The target was a peptidase S24/S26A/S26B/S26C domain-containing protein.

Target sequence: MRLQLPLFAVAVHGPSMAPTLRTGDALVVHRTRRVRTGDVVVATFRSRPGLLVVKRALREQDGGWWIQGDNEFVTDDSRAFGVADVLGRVVFRYWPRPGKLG

Starting nanobody, numbered sequentially along the chain: QVQLVESGGGVVQPGRSLRLSCAASGFTFSISSMGWYRQAPGKQRELVARIFPVATYTNYADSVKGRFTISRDNSKNTMYLQMNSLKPEDTAVYYCAADPGIGDSDTPDHWGQGTQVTVSS

Predicted structure:
């Protein structure tokens, strides 16, 4: 059995988290299912298990989370796909400019 | 410039194996999602397999589950598709594709030129 690292990196693609995150931002993610309302998360929608997304967790629902993008003009999130299962919590963006997420 | 170069295609008999490779450059490979797509004559291009930056997350088309294995070697900036137990229905042009992140779209931004796989007795 191989050990799973508690932190991993991903890059953002797409406009849904603008202005908080933009395409090309590199993120450090804490592998955990324990998140709170307002956290930015890496998740997968139950209705689309082959797609990993970055969205903001808004509320717990059905043992998972209702998640939405920060970009008001992009609604391809739980509003379209329903409940998501969280895989990790974004800790910070380290590229191109390190910073906490608002 | 993002470049994706496929290799390993060919003509094989049913039941045999092929291994496709995709050499990638022009982006940070290790934090990007990658995939294999195929297009048979007269059909739409379809997802075969996808691998995320966290290698434990893979997705396969139902028609290839148990026969094909996607993998990546970040030290070589290369993605692979091991295709076992090939069937005539697997005949198609196979494309390497890259989405340089995770996010909003399941349609990749970048595509290779494709490599032909023909399974014929």

All structures were computer models, and all effects on binding were predicted by scoring them rather than measured.

The first mutant carried P53→L in CDR2 and D104→S in CDR3, and its predicted affinity was lower than that of the starting design. The edits removed a rigid proline and a negative charge. Neither design could be placed reliably on the target, so no contact explained the difference. The starting design remained the baseline, the best design so far and the parent of the next mutant.

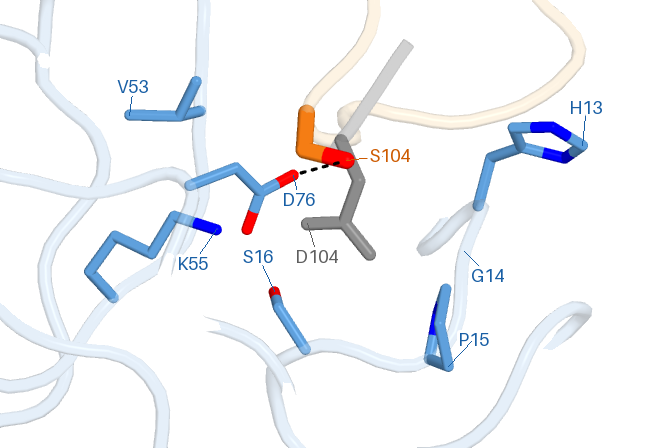
Binder edit D104→S, with the old side chain in gray, the new one in orange, and target residues including H13, G14, S16 and K55 in blue. Here and below, any dashes link polar atoms that lie close in one sampled model; the text counts only contacts that most of the models share.

With R50→N in CDR2 and G101→Y and D109→L in CDR3, computed binding went down. Two charged side chains became neutral and a flexible glycine gave way to a large ring. The binding mode stayed uncertain, leaving the cause unknown, and the edits were dropped.

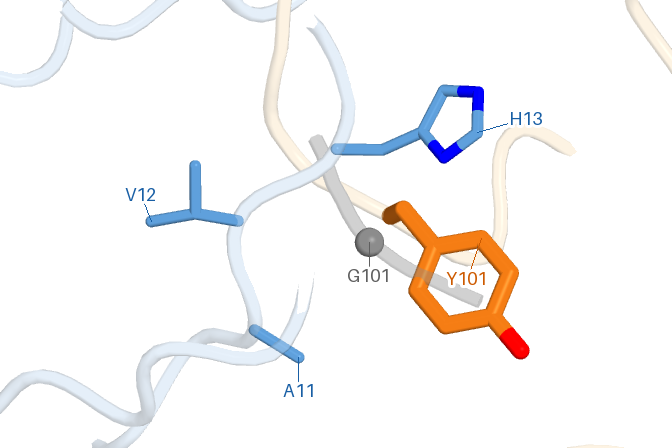
Binder edit G101→Y, shown with target A11, V12 and H13.

The mutant combining T56→V and Y57→F in CDR2 with D106→N in CDR3 was inferior by the score. It lacked two hydroxyl groups and a negative charge, but again there was no dependable interface from which to read their roles. The baseline was unchanged.

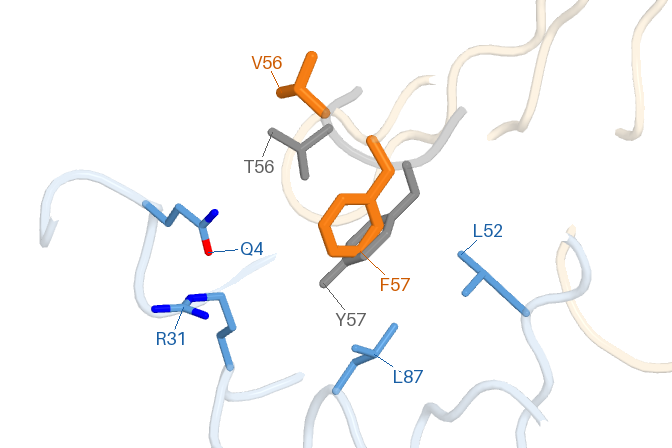
Binder edits Y57→F and T56→V, with target Q4, R31, L52 and L87.

F52→Y in CDR2 and S105→Y in CDR3 increased predicted affinity. The nanobody now took up a well-defined position, in which its Y52 lay against target L51 and L52 and formed a hydrogen bond to the L52 backbone. Tyrosine suits such a loop because its ring can cover leucine side chains while its hydroxyl, which phenylalanine lacks, can pair with exposed backbone. Binder Y105 had no consistent partner, so Y52 was the likelier source of the gain, although the edits were not tested apart. This mutant became the baseline.

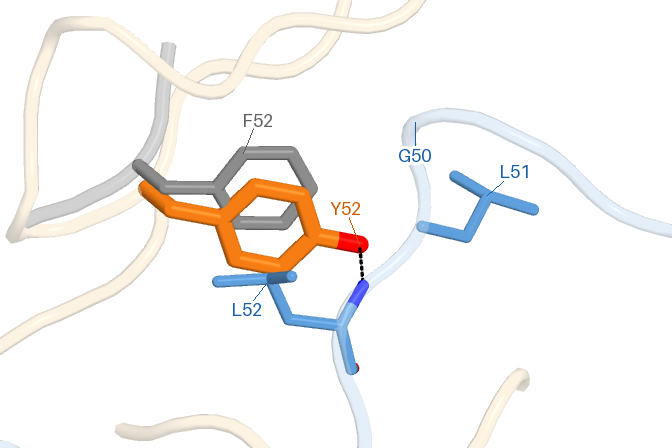
Binder edit F52→Y, with target loop residues G50, L51 and L52.

The reversion Y52→F, together with I102→F in CDR3, lowered predicted affinity sharply. In the baseline, binder I102 rested on target V10, L52 and V54, and its backbone was hydrogen-bonded to that of target A11 and H13. The mutant had no reliable placement. Loss of the Y52 hydroxyl, a ring too bulky for the space around I102, or both could have been responsible. Neither edit was kept.

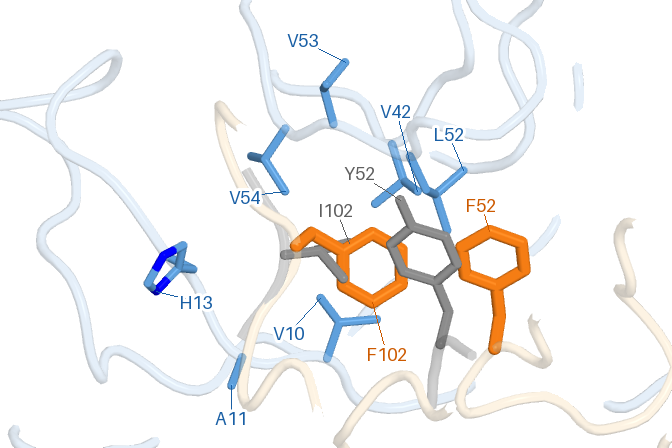
Binder edits I102→F and Y52→F, with target residues including V10, A11, H13, L52 and V54.

Three CDR3 edits, D99→Q, I102→L and D106→T, were together expected to reduce affinity. Binder D99 had lain against target H13 and I102 against the hydrophobic patch, whereas D106 had made no lasting contact. The mutant's contacts could not be established. Leucine matches isoleucine in size but branches farther from the backbone, so shape may have mattered at position 102, though the loss of two negative charges was another possible cause. The baseline stood.

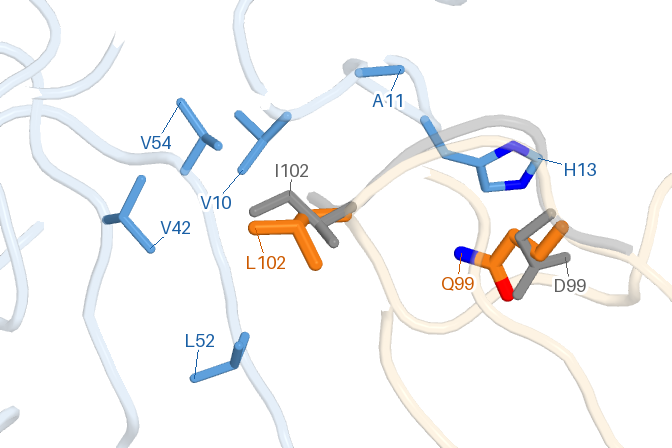
Binder edits I102→L and D99→Q, with target V10, A11, H13, V42, L52 and V54.

When Y57→R in CDR2 was paired with G101→N in CDR3, computed binding went down steeply. Binder Y57 had covered target L52 and L87, while G101 had only grazed the strand end at target A11, V12 and H13. The mutant did not settle into a clear binding mode and was discarded. A charged arginine was plausibly a poor partner for two leucines, and asparagine may have disturbed a loop shape that glycine allowed.

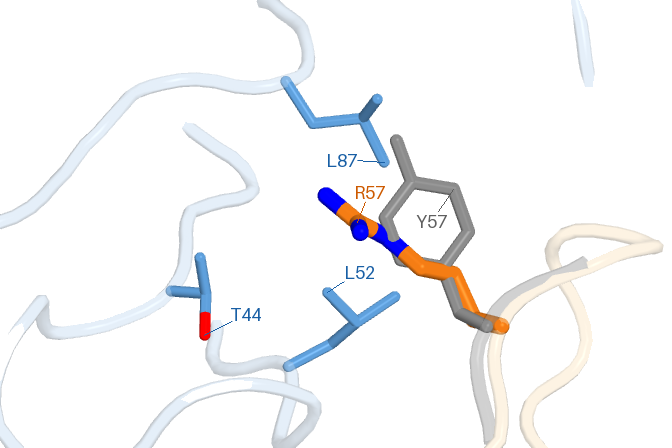
Binder edit Y57→R, laid onto the baseline's pose, with target T44, L52 and L87.

The mutant with I31→L in CDR1 and V54→I and T56→D in CDR2 was far superior by the score. Binder L31 did what isoleucine had done, lying along target A9, V10 and A11 with a backbone hydrogen bond to A11. Position 56 had no persistent contact before or after. The clearest change was at binder position 54, where valine had touched only target F8 and isoleucine, one carbon larger, also reached V42 and L87.

Nearby, binder A55 gained contacts with target F8 and R31, and binder Y57 with target G50. Binder N59 lost its contact with target L51, and binder D104 was no longer close to the like charge of target D76. Fuller hydrophobic packing and less repulsion were reasonable explanations, but no single edit could be credited. All three were carried forward in the new baseline.

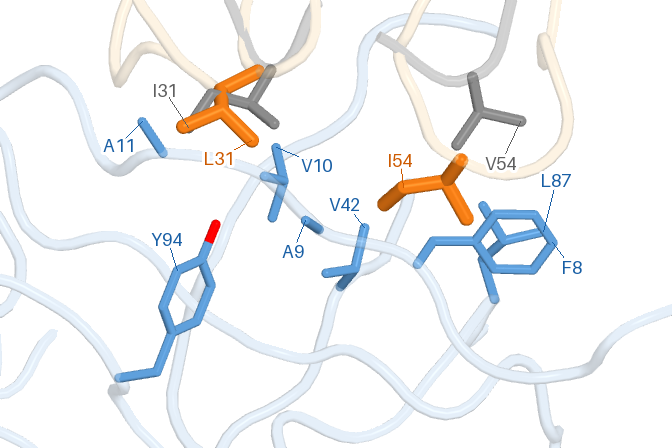
Binder edits I31→L and V54→I, with target residues including F8, A9, V10, A11, V42 and L87.

Y52→F, P100→R and I102→V gave a much lower predicted affinity than this baseline. Before the edits, binder Y52 was hydrogen-bonded to the target L52 backbone, P100 leaned on target H13, and I102 sat among target V10, V42, V53 and V54. Afterwards the interface was unresolved. Removing a hydroxyl, replacing a loop-stiffening proline and shortening a well-packed side chain could each have contributed. The edits were not retained.

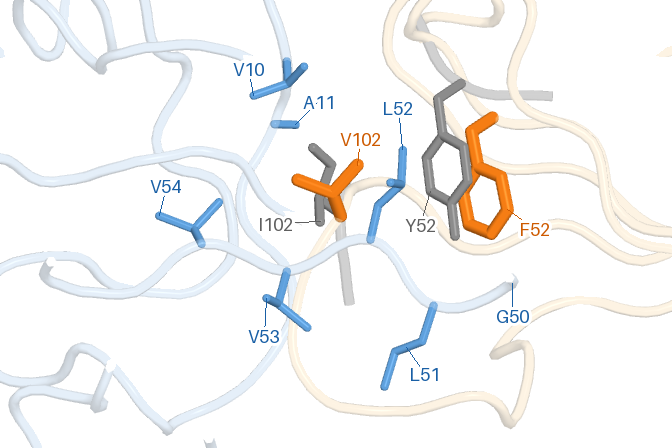
Binder edits I102→V and Y52→F, with target residues including V10, L51, L52, V53 and V54.

With I54→V in CDR2 and D109→S in CDR3, predicted affinity decreased greatly. This mutant still had a defined interface. Binder V54 touched target F8, L52 and L87 but did not reach V42, and the adjacent binder A55 lost target F8 and R31. Binder D109 had both contacted and hydrogen-bonded to target H13, whereas the shorter serine only brushed it. The result fitted a preference for isoleucine at position 54, although the missing hydrogen bond could have mattered as much. The baseline kept I54 and D109.

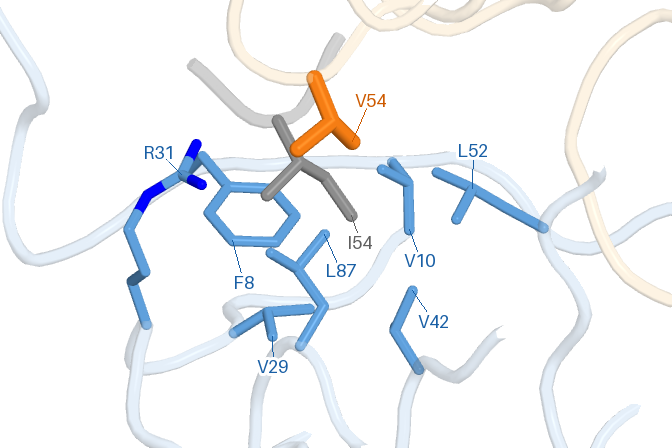
Binder edit I54→V, with target residues including F8, R31, V42, L52 and L87.

Two CDR2 edits, P53→M and A55→S, were expected to reduce affinity substantially. Binder P53 had rested on target V10, and A55 on target F8 and R31, but no trustworthy placement emerged for the mutant. Methionine may have loosened a turn that proline held in shape, and serine put a polar group where a methyl had met an aromatic ring. Both edits were set aside.

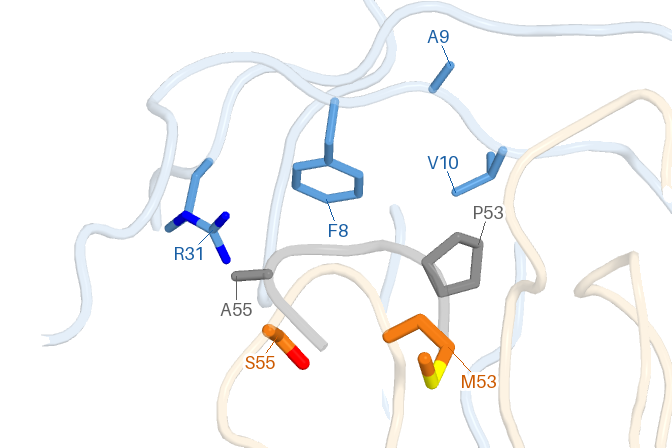
Binder edits A55→S and P53→M, with target F8, A9, V10 and R31.

A mutant bearing Y52→L in CDR2 and Y105→T and T107→D in CDR3 was far inferior by the score. Its position on the target was uncertain. In the baseline, binder Y105 had only skimmed target P15, R48 and D76, and T107 had no regular partner. Suspicion therefore fell mainly on position 52, where leucine offered neither a flat ring to lay on target L51 and L52 nor a hydroxyl for the backbone there. The CDR3 edits could not be ruled out, and the baseline was retained.

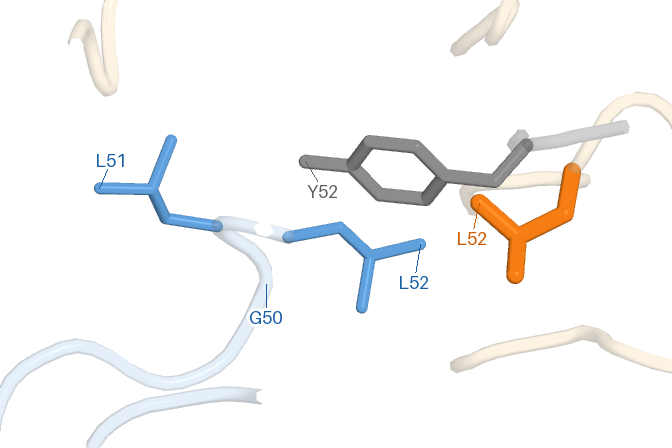
Binder edit Y52→L, with target G50, L51 and L52.

After N59→A in CDR2 and G101→N and D104→M in CDR3, computed binding went down markedly. Binder N59 had touched target G50, and G101 had made only glancing contacts. Binder D104 had done much more: it paired backbone to backbone with target H13, lay against G14 and S16, hydrogen-bonded to both the backbone and side chain of S16, and formed a salt bridge with K55. Methionine cannot replace a carboxylate in such a polar site, which may explain why the mutant lacked a clear binding mode. However, G101→N had also been part of an earlier steep decline. None of the edits was adopted.

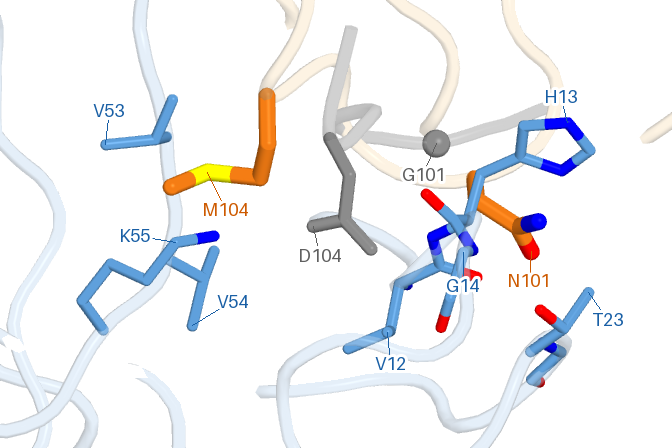
Binder edits D104→M and G101→N, laid onto the baseline's pose, with target residues including V12, H13, G14 and K55.

The CDR3 edits G101→H and G103→W left predicted affinity far lower. The two glycines flanked binder I102 and touched the target only lightly, G101 at A11, V12 and H13, and G103 at H13, L52 and V53. The mutant could not be positioned with confidence and was rejected. Light contact need not mean spare room, and the glycines probably let the loop bend close enough to pair with the target backbone.

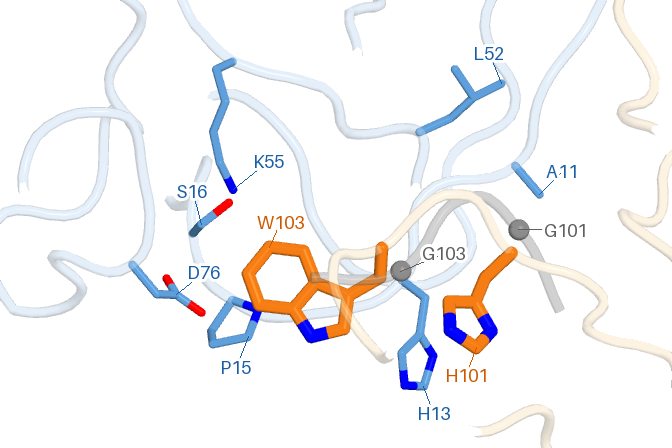
Binder edits G103→W and G101→H, with target residues including A11, H13, L52 and K55.

Combining L31→F in CDR1 with P100→R and I102→L in CDR3 decreased predicted affinity by a wide margin. Binder F31 kept the contacts of leucine with target A9, V10 and A11. Binder L102 preserved the backbone hydrogen bonds to target A11 and H13 and still touched V42 and V54, but exchanged V10 and V53 for L52. Binder R100 merely grazed target A11, and target H13 lost its packing against both P100 and D99 of the binder. The visible losses thus lay in CDR3, suggesting that backbone pairing was not enough without well-fitted side chains. The baseline did not change.

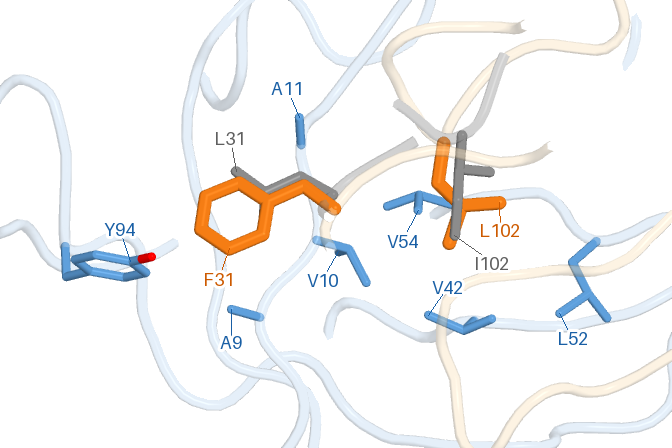
Binder edits I102→L and L31→F, with target residues including A9, V10, A11, V42, L52 and V54.

For D99→L and T107→D, both in CDR3, predicted affinity was much lower. Binder L99 lay against target H13 as aspartate had, and position 107 still had no stable partner, so the contacts did not explain the result. A carboxylate may have suited the histidine better, or the relocated charge may have disturbed an already acidic loop. These edits were also dropped.

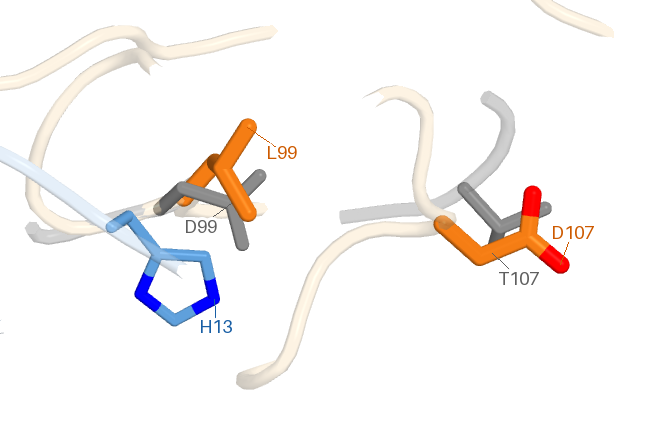
Binder edits D99→L and T107→D, with target H13.

The best design overall was the eighth mutant, which carried I31→L, F52→Y, V54→I, T56→D and S105→Y relative to the start. Its predicted affinity was far higher than that of the starting nanobody, and its interface was modelled with confidence.

Final sequence: QVQLVESGGGVVQPGRSLRLSCAASGFTFSLSSMGWYRQAPGKQRELVARIYPIADYTNYADSVKGRFTISRDNSKNTMYLQMNSLKPEDTAVYYCAADPGIGDYDTPDHWGQGTQVTVSS

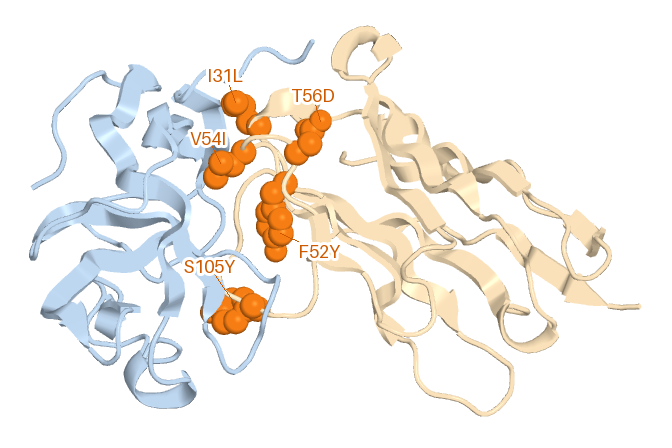
The whole final complex, with the target in pale blue, the binder in pale orange and the side chains that differ from the start as orange spheres.

Because every mutant carried several edits, the preferences at single positions remained inferences. The predictions favored a binder that paired its backbone with target A11 and H13, through positions 31, 102 and 104, and covered the adjoining hydrophobic surface with closely fitted aliphatic side chains. These were L31 along target A9 to A11, I102 among target V10, V42, V53 and V54, and I54 against target F8, V42 and L87, flanked by the binder's rigid P53 and small A55. The target loop from G50 to L52 was best met by the binder tyrosines Y52 and Y57, with Y52 adding a hydrogen bond to its backbone. The polar side of the site was matched by binder aspartates: D104 at target S16 and K55, D99 and D109 at target H13, and D106 in a salt bridge with target R48. Binder D56 and Y105 had no clear role.

On the binder, the predictions argued against replacing either CDR2 tyrosine at the interface, shortening I54, changing the size or branching of I102, or neutralizing the contacting aspartates. They also favored keeping P53, P100, G101 and G103, which probably shaped the loops to fit this target, over putting larger side chains in their place.